# A helical minibinder on a response regulator receiver domain

The surface covered by the binder, on a response regulator receiver protein from Nitrososphaerota, ran from a hydrophobic helix face, past a cluster of acidic residues, to neighbouring loops. The binder lay across it mainly with its first helix. All structures and binding outcomes described here were predicted computationally, not measured.

Target sequence: MTSVIVADDEHDVVDTLSFLLEQNGINVIGKAYDGEEASELFFLHKPDVILLDLNMPNYDGHYAIEKIKQKDPNAKIIAISAYLDKHFQANQVSAVFSKPYEIAEIVEEIKKIAN

Starting binder: MRRNYTPEEIRALREAEKIMLRFEALEVLIEQDGMTPENARELDRIEAAADRVPKPVLEEGKRRLDRFMERVRAAAA

This is the structural model for those sequences.
Amino acid sequence: MTSVIVADDEHDVVDTLSFLLEQNGINVIGKAYDGEEASELFFLHKPDVILLDLNMPNYDGHYAIEKIKQKDPNAKIIAISAYLDKHFQANQVSAVFSKPYEIAEIVEEIKKIAN
Amino acid sequence: MRRNYTPEEIRALREAEKIMLRFEALEVLIEQDGMTPENARELDRIEAAADRVPKPVLEEGKRRLDRFMERVRAAAA
């Protein structure tokens, strides 16, 4: 069963997204609410994929991408964002989704990149 | 090229995300449990919240939000 970590600063987003992922046969093994926690949990639990909101306050998703890729260049990261900065390097992640997204598309991508 | 988004546009996109997630979760619960009083109340709350969401300026986000709103209105009928 594919394992993921969900990282978003909004607790209700993390909880609802986790519920929907689990309904689709994806195992949520960690929940993070900022980029520092996201990077720490990634190395602690070693998920197949991390779903990472880019626009978290303080330690944002860009911080997490840098920390993760620095130690694991093959890490599978799906970035989620309300907007994309023109400086964002999409080649650092496996996929990018804009808000609002549909859960079926996220699930399809997770299963694709995990295998 | 992408343009810079205002804080209000970003908040609208984040709110749309939450509403869409709540609706998708509700669809699962209705399929599992039927239209219980709790599920009916949640549908009413989602419908009311969705009516107040400003459409995002993002072309892709706008299409997704419009489709979501159509599903919510159809479910409320």

Each candidate carried two binder mutations and was compared with the parent sequence, the best design up to that point.

## The rim and the hydrophobic centre

In R22T/E60Y, the original Arg22 only grazed target Thr16, and Glu60 target Ser98. Our model estimated that binding changed little, and the parent stayed. Tyr60 settled against Ser98 while Thr22 remained marginal, suggesting that both rim positions had some latitude.

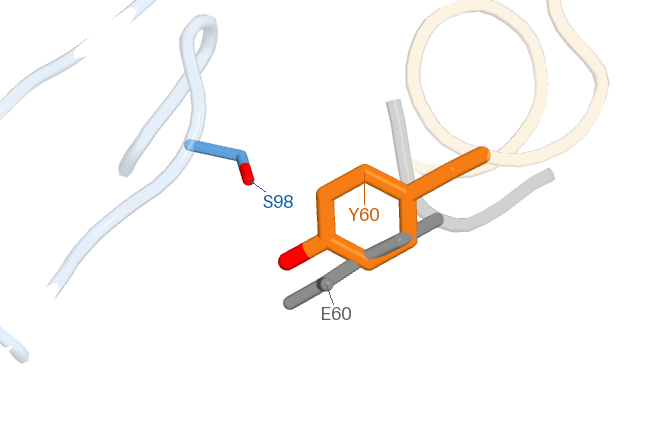
E60Y beside target Ser98, with the old side chain gray, the new one orange and target residues blue. Here and below, any dashes link polar atoms that lie close in one sampled model; the text goes by what most predictions agree on, which may be fewer bonds.

L21V/R71K altered Leu21, which rested on target Val13, Thr16, Leu17 and Tyr101, and Arg71, which brushed target Glu102. Predicted affinity was severely compromised. Val21 kept only Thr16 and Tyr101, and Lys71 had no stable contact. Valine was probably too short to fill the hydrophobic patch.

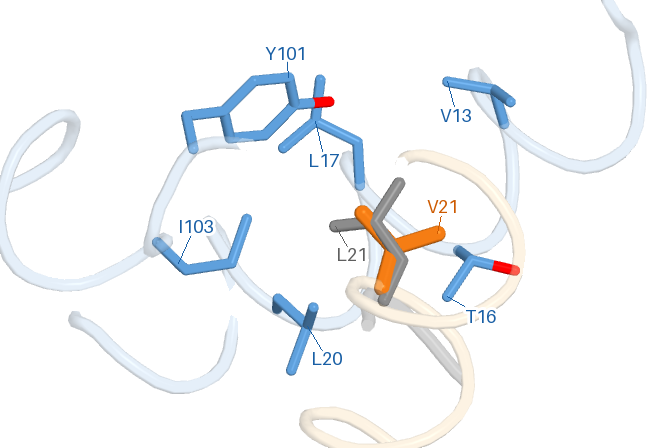
L21V among target Val13, Thr16, Leu17, Leu20, Tyr101 and Ile103.

Y5F/L21G changed the same leucine along with Tyr5, which leaned on target Tyr83. The computed verdict was greatly weakened binding, and the binder could not be placed reliably. Glycine offers no side chain and destabilizes helices, making it a likelier cause than the lost hydroxyl.

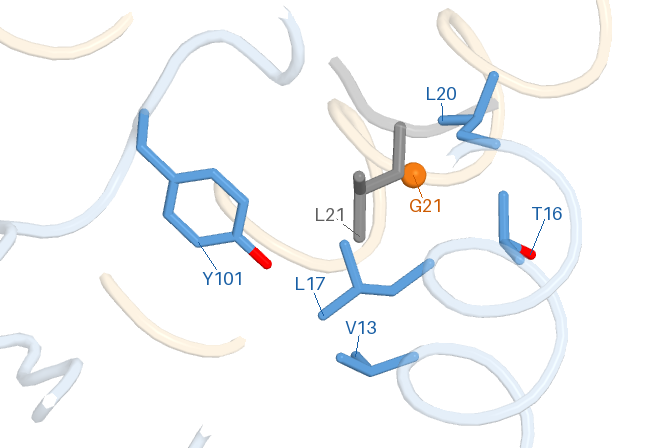
L21G laid onto the earlier pose, with target Val13, Thr16, Leu17, Leu20 and Tyr101.

## Around target Lys99 and Pro100

In R2F/E17D, Arg2 had hydrogen-bonded to the backbone of target Leu84. Glu17 had touched target Val13, formed a salt bridge with Lys99 and hydrogen-bonded to Tyr101. The pair was predicted to render the binder less potent. Phe2 scarcely reached Leu84, while Asp17 kept the salt bridge but lost Val13 and Tyr101. Charge without reach seemed insufficient.

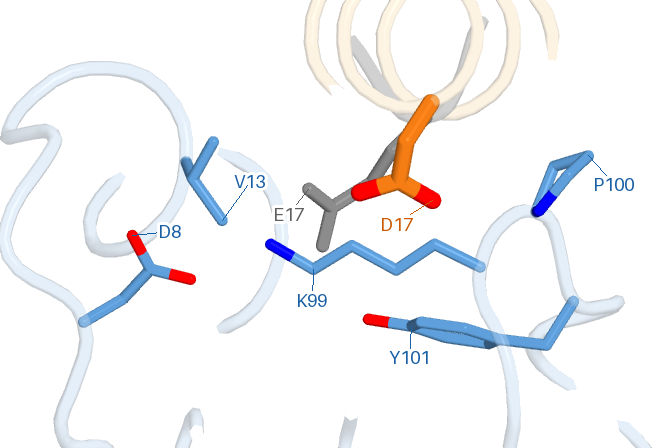
E17D with target Asp8, Val13, Lys99, Pro100 and Tyr101.

L13W/A25K replaced Leu13, which lay on target Ala82, and Ala25, which lay on target Phe19 and Leu20. Judged against the parent, the modelled hold was looser. Trp13 added target Lys99 and Pro100, and Lys25 traded Leu20 for Thr16, but binder Ile10, Ala16 and Arg64 each lost packing. The larger side chains may have propped the helix away.

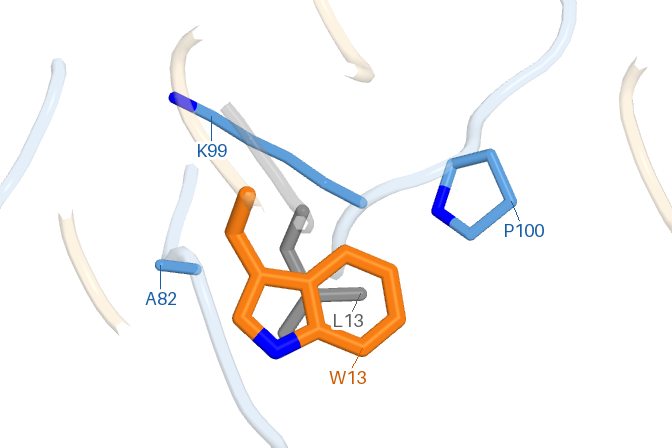
L13W against target Ala82, Lys99 and Pro100.

M20E/A25V changed Ala25 again, together with Met20, which covered target Pro100. Predicted binding worsened sharply. Glu20 left the proline and hardly met target Tyr101; Val25 added target Thr16, which binder Leu21 lost. A charge replacing a nonpolar contact, or crowding at position 25, could have been responsible.

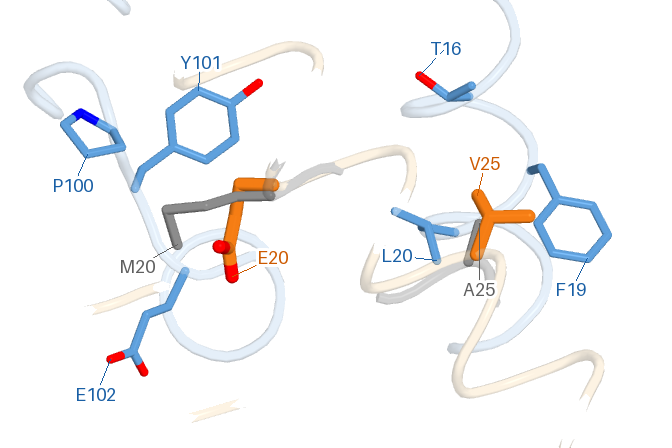
M20E/A25V with target Thr16, Phe19, Leu20, Pro100, Tyr101 and Glu102.

L13A/I19V shortened Leu13, the neighbour of target Ala82, and Ile19, which had no lasting target contact. The model estimated that binding was boosted, and this candidate became the parent. Ala13 touched target Ala82 and Lys99, binder Ile10 gained Ala82, and Val19 stayed off the interface. A smaller residue at 13 perhaps let the helix sit closer, although neither mutation was tested alone.

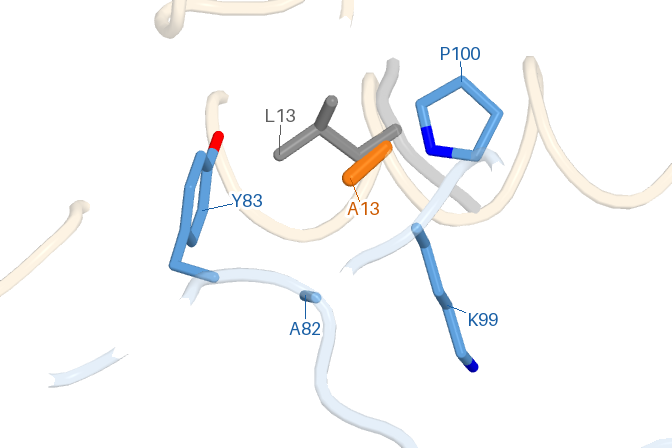
L13A with target Ala82, Tyr83, Lys99 and Pro100.

A13T/A16D replaced that new alanine and Ala16, which sat on target Pro100. Computed affinity was compromised. Thr13 kept its partners, but Asp16 lost the proline, and binder Arg14 lost its salt bridge to target Asp53. Aspartate is a poor match for a nonpolar ring, and both replacements favor helices less than alanine does.

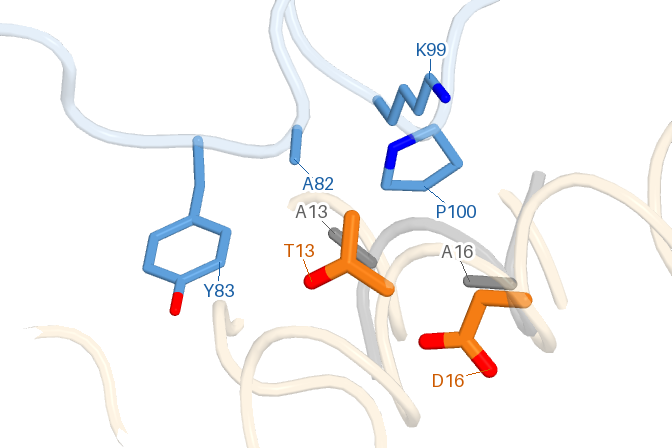
A13T/A16D with target Ala82, Tyr83, Lys99 and Pro100.

A16L/L21R enlarged Ala16, over target Pro100, and Leu21, then touching target Val13, Thr16 and Tyr101. The prediction was for much weaker binding than the parent's. Leu16 retained Pro100, while Arg21 hydrogen-bonded to the Tyr101 backbone but lost Val13. One hydrogen bond probably could not repay placing a charge in the hydrophobic centre.

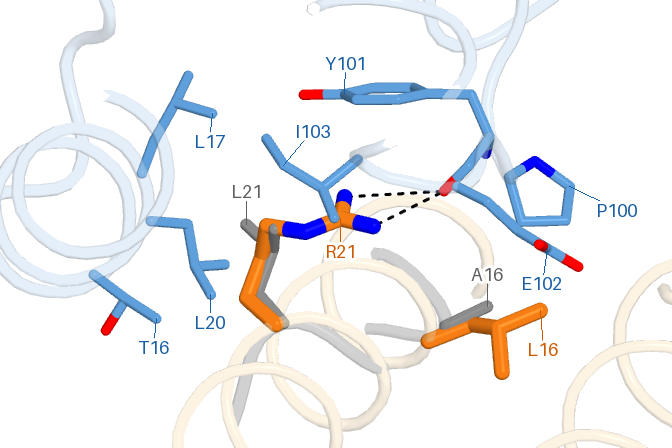
A16L/L21R with target Thr16, Leu17, Leu20, Pro100, Tyr101 and Ile103.

## The edge beside target Glu102

In R2K/E24S, Arg2 had no persistent contact in this parent, whereas Glu24 touched target Leu20 and Ile103 and hydrogen-bonded to the latter's backbone. The pair was expected to leave the binder about equally potent, and was not kept. Lys2 stayed free and Ser24 retained only Leu20. The hydrogen bond appeared dispensable, perhaps offset by a new salt bridge from binder Arg64 to target Glu102.

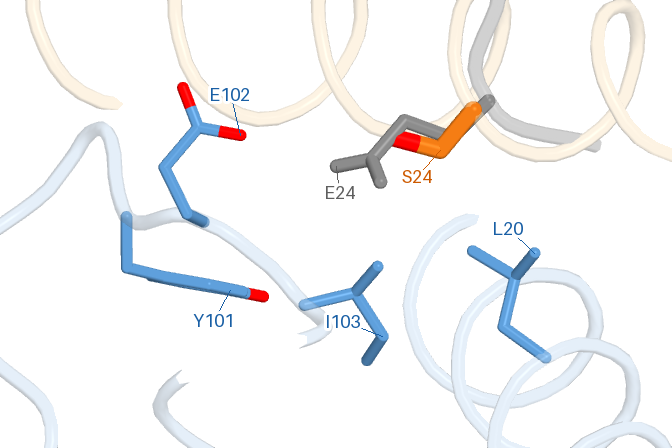
E24S with target Leu20, Tyr101, Glu102 and Ile103.

R45E/E60R reversed two charges, neither in regular contact with the target. Against the parent, the predicted hold was firmer, and both mutations were carried forward. Glu45 remained away from the interface and Arg60 just reached target Glu102. The contacts did not explain the gain, though a positive charge near that glutamate may have helped.

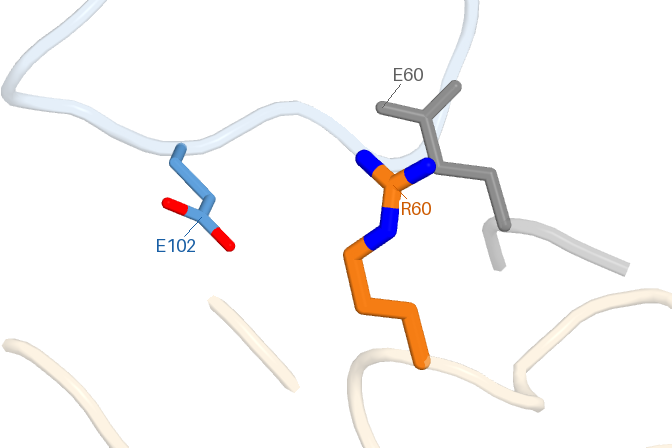
E60R near target Glu102, with the old binder laid onto the new pose.

E24R/L29F changed Glu24, on target Leu20 and Ile103, and Leu29, which skimmed target Phe19. Modelled binding worsened. Arg24 formed a salt bridge with target Glu102 but lost Ile103, and Phe29 met Phe19 more fully. Binder Gln32 also lost its hydrogen bond to target Gln23, suggesting that added bulk displaced this end of the helix.

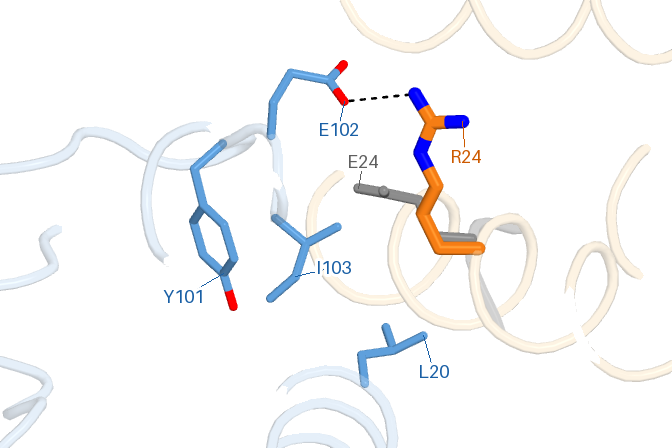
E24R with target Leu20, Tyr101, Glu102 and Ile103.

## Along the binder's first helix

I10Y/E17I replaced Ile10, on target Ala82, and Glu17, the polar partner of target Lys99 and Tyr101. Our model estimated that binding was greatly diminished. Tyr10 shifted to target Asn55, and binder Arg14 lost target Asp53. Ile17 still touched Lys99 and Tyr101 but could supply neither salt bridge nor hydrogen bond, probably a substantial cost.

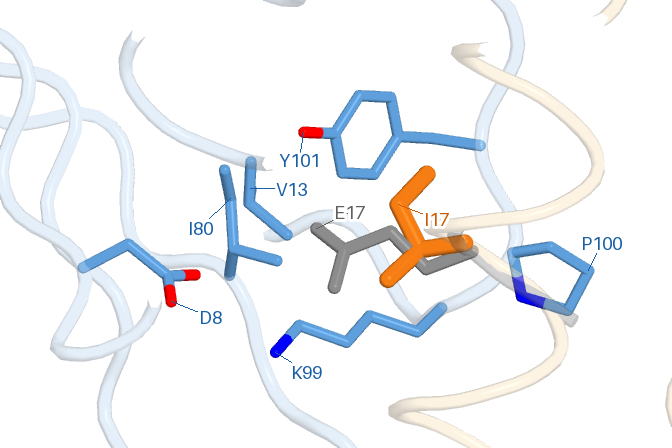
E17I with target Asp8, Val13, Ile80, Lys99, Pro100 and Tyr101.

A13D/V28W altered Ala13, on target Ala82, and Val28, on target Phe19 and Gln23. Predicted affinity was heavily compromised. Asp13 made only glancing contacts; Trp28 gained no partners, and binder Gln32 lost its bond to Gln23. A charge in a close-fitting site and an oversized ring were both plausible causes.

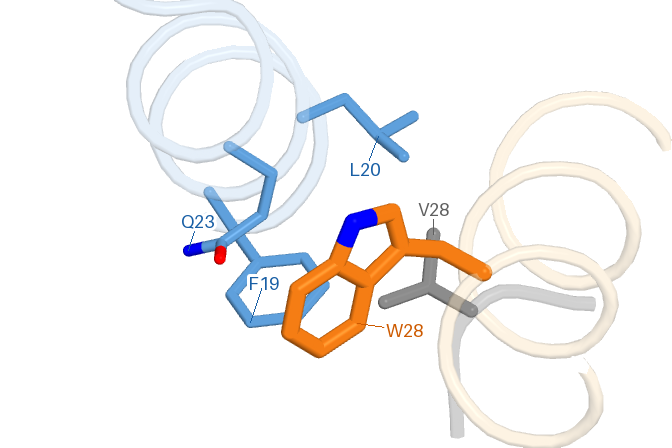
V28W against target Phe19, Leu20 and Gln23.

L21F/E24W put aromatic rings in place of Leu21, on target Val13, Thr16, Leu17 and Tyr101, and Glu24, on target Leu20 and Ile103. Computed binding was far weaker than the parent's. Phe21 added Leu20 and Trp24 added target Glu102, yet the hydrogen bonds to target Ile103 and Gln23 disappeared, as did binder Glu17's packing against Tyr101. The extra bulk apparently disturbed the surrounding fit.

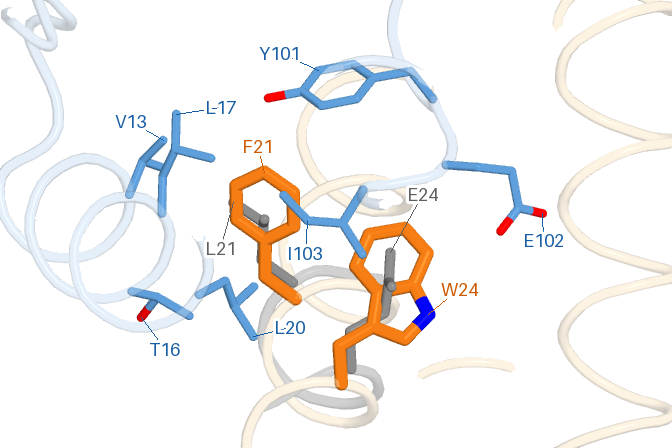
L21F/E24W with target Val13, Thr16, Leu17, Leu20, Tyr101, Glu102 and Ile103.

I10L/L29W exchanged Ile10, on target Ala82, and Leu29, at the fringe of target Phe19. The mutations were predicted to make the binder less potent. Leu10 only brushed target Ala82 and Tyr83. Trp29 engaged Phe19, but binder Gln32 again lost target Gln23, so an aromatic at 29 may have cost more than it supplied.

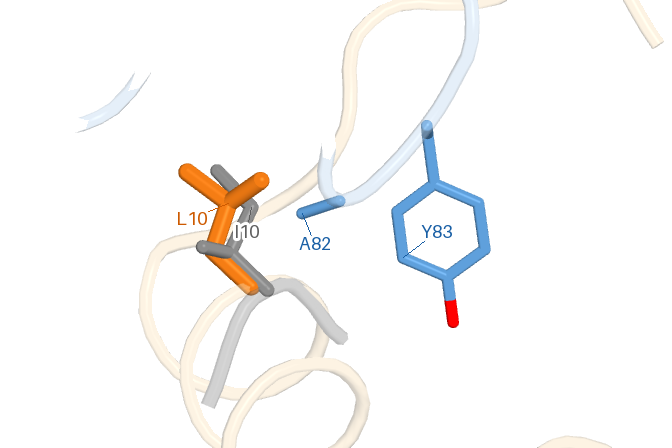
I10L beside target Ala82 and Tyr83.

L21M/R64F replaced Leu21, in its hydrophobic patch, and Arg64, now only marginally touching target Glu102. Relative to the parent, the expected hold was looser. Met21 preserved leucine's partners, and Phe64 made a backbone hydrogen bond to Glu102. Contacts gave no clear explanation; methionine's flexibility or the lost positive charge might have mattered.

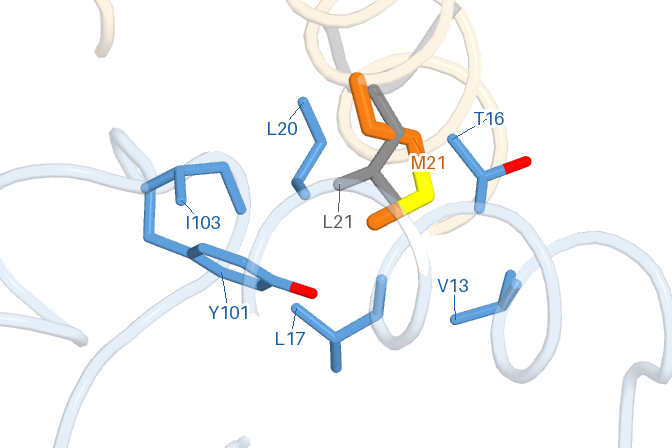
L21M among target Val13, Thr16, Leu17, Leu20, Tyr101 and Ile103.

L21A/E24P changed the same leucine and Glu24, which hydrogen-bonded to target Ile103. Predicted binding worsened greatly, and no dependable pose emerged. Alanine presumably left the patch unfilled, while proline likely disrupted the helix.

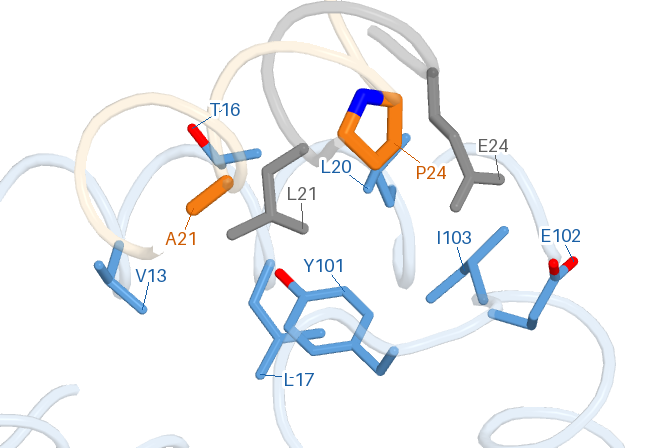
L21A/E24P with target Val13, Thr16, Leu17, Leu20, Tyr101, Glu102 and Ile103.

## The interface as a whole

The best design was L13A/I19V/R45E/E60R, which had a confidently modelled interface and was predicted to bind better than the starting binder.

Final sequence: MRRNYTPEEIRAAREAEKVMLRFEALEVLIEQDGMTPENARELDEIEAAADRVPKPVLERGKRRLDRFMERVRAAAA

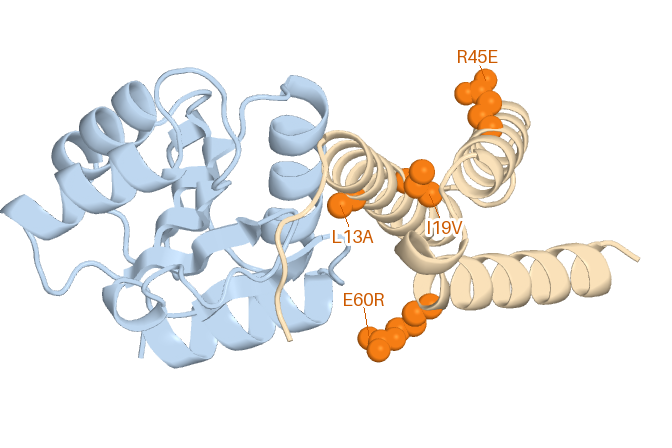
The final complex, with the target pale blue, the binder pale orange and side chains that differ from the start as orange spheres.

The predictions favored leucine at binder position 21, against target Val13, Thr16, Leu17 and Tyr101; every candidate that replaced it fared worse, although each carried a second mutation. They also favored glutamate at 17, long enough to engage both target Lys99 and Tyr101. Binder Arg14 and Lys18, never varied, complemented the acidic cluster of target Asp9, Glu10 and Asp53.

Around this core, the favored residues were compact and nonpolar: alanine at 13, 16 and 25, facing target Ala82, Pro100 and Phe19, with Ile10 and Val28 on the flanks. Binder position 24 tolerated serine as well as glutamate, and positive charge near target Glu102 may have been useful. The predictions argued against acids at 13, 16 and 20, glycine or proline within the contact helix, and bulky residues at 24, 28 and 29, which repeatedly coincided with loss of the bond between binder Gln32 and target Gln23.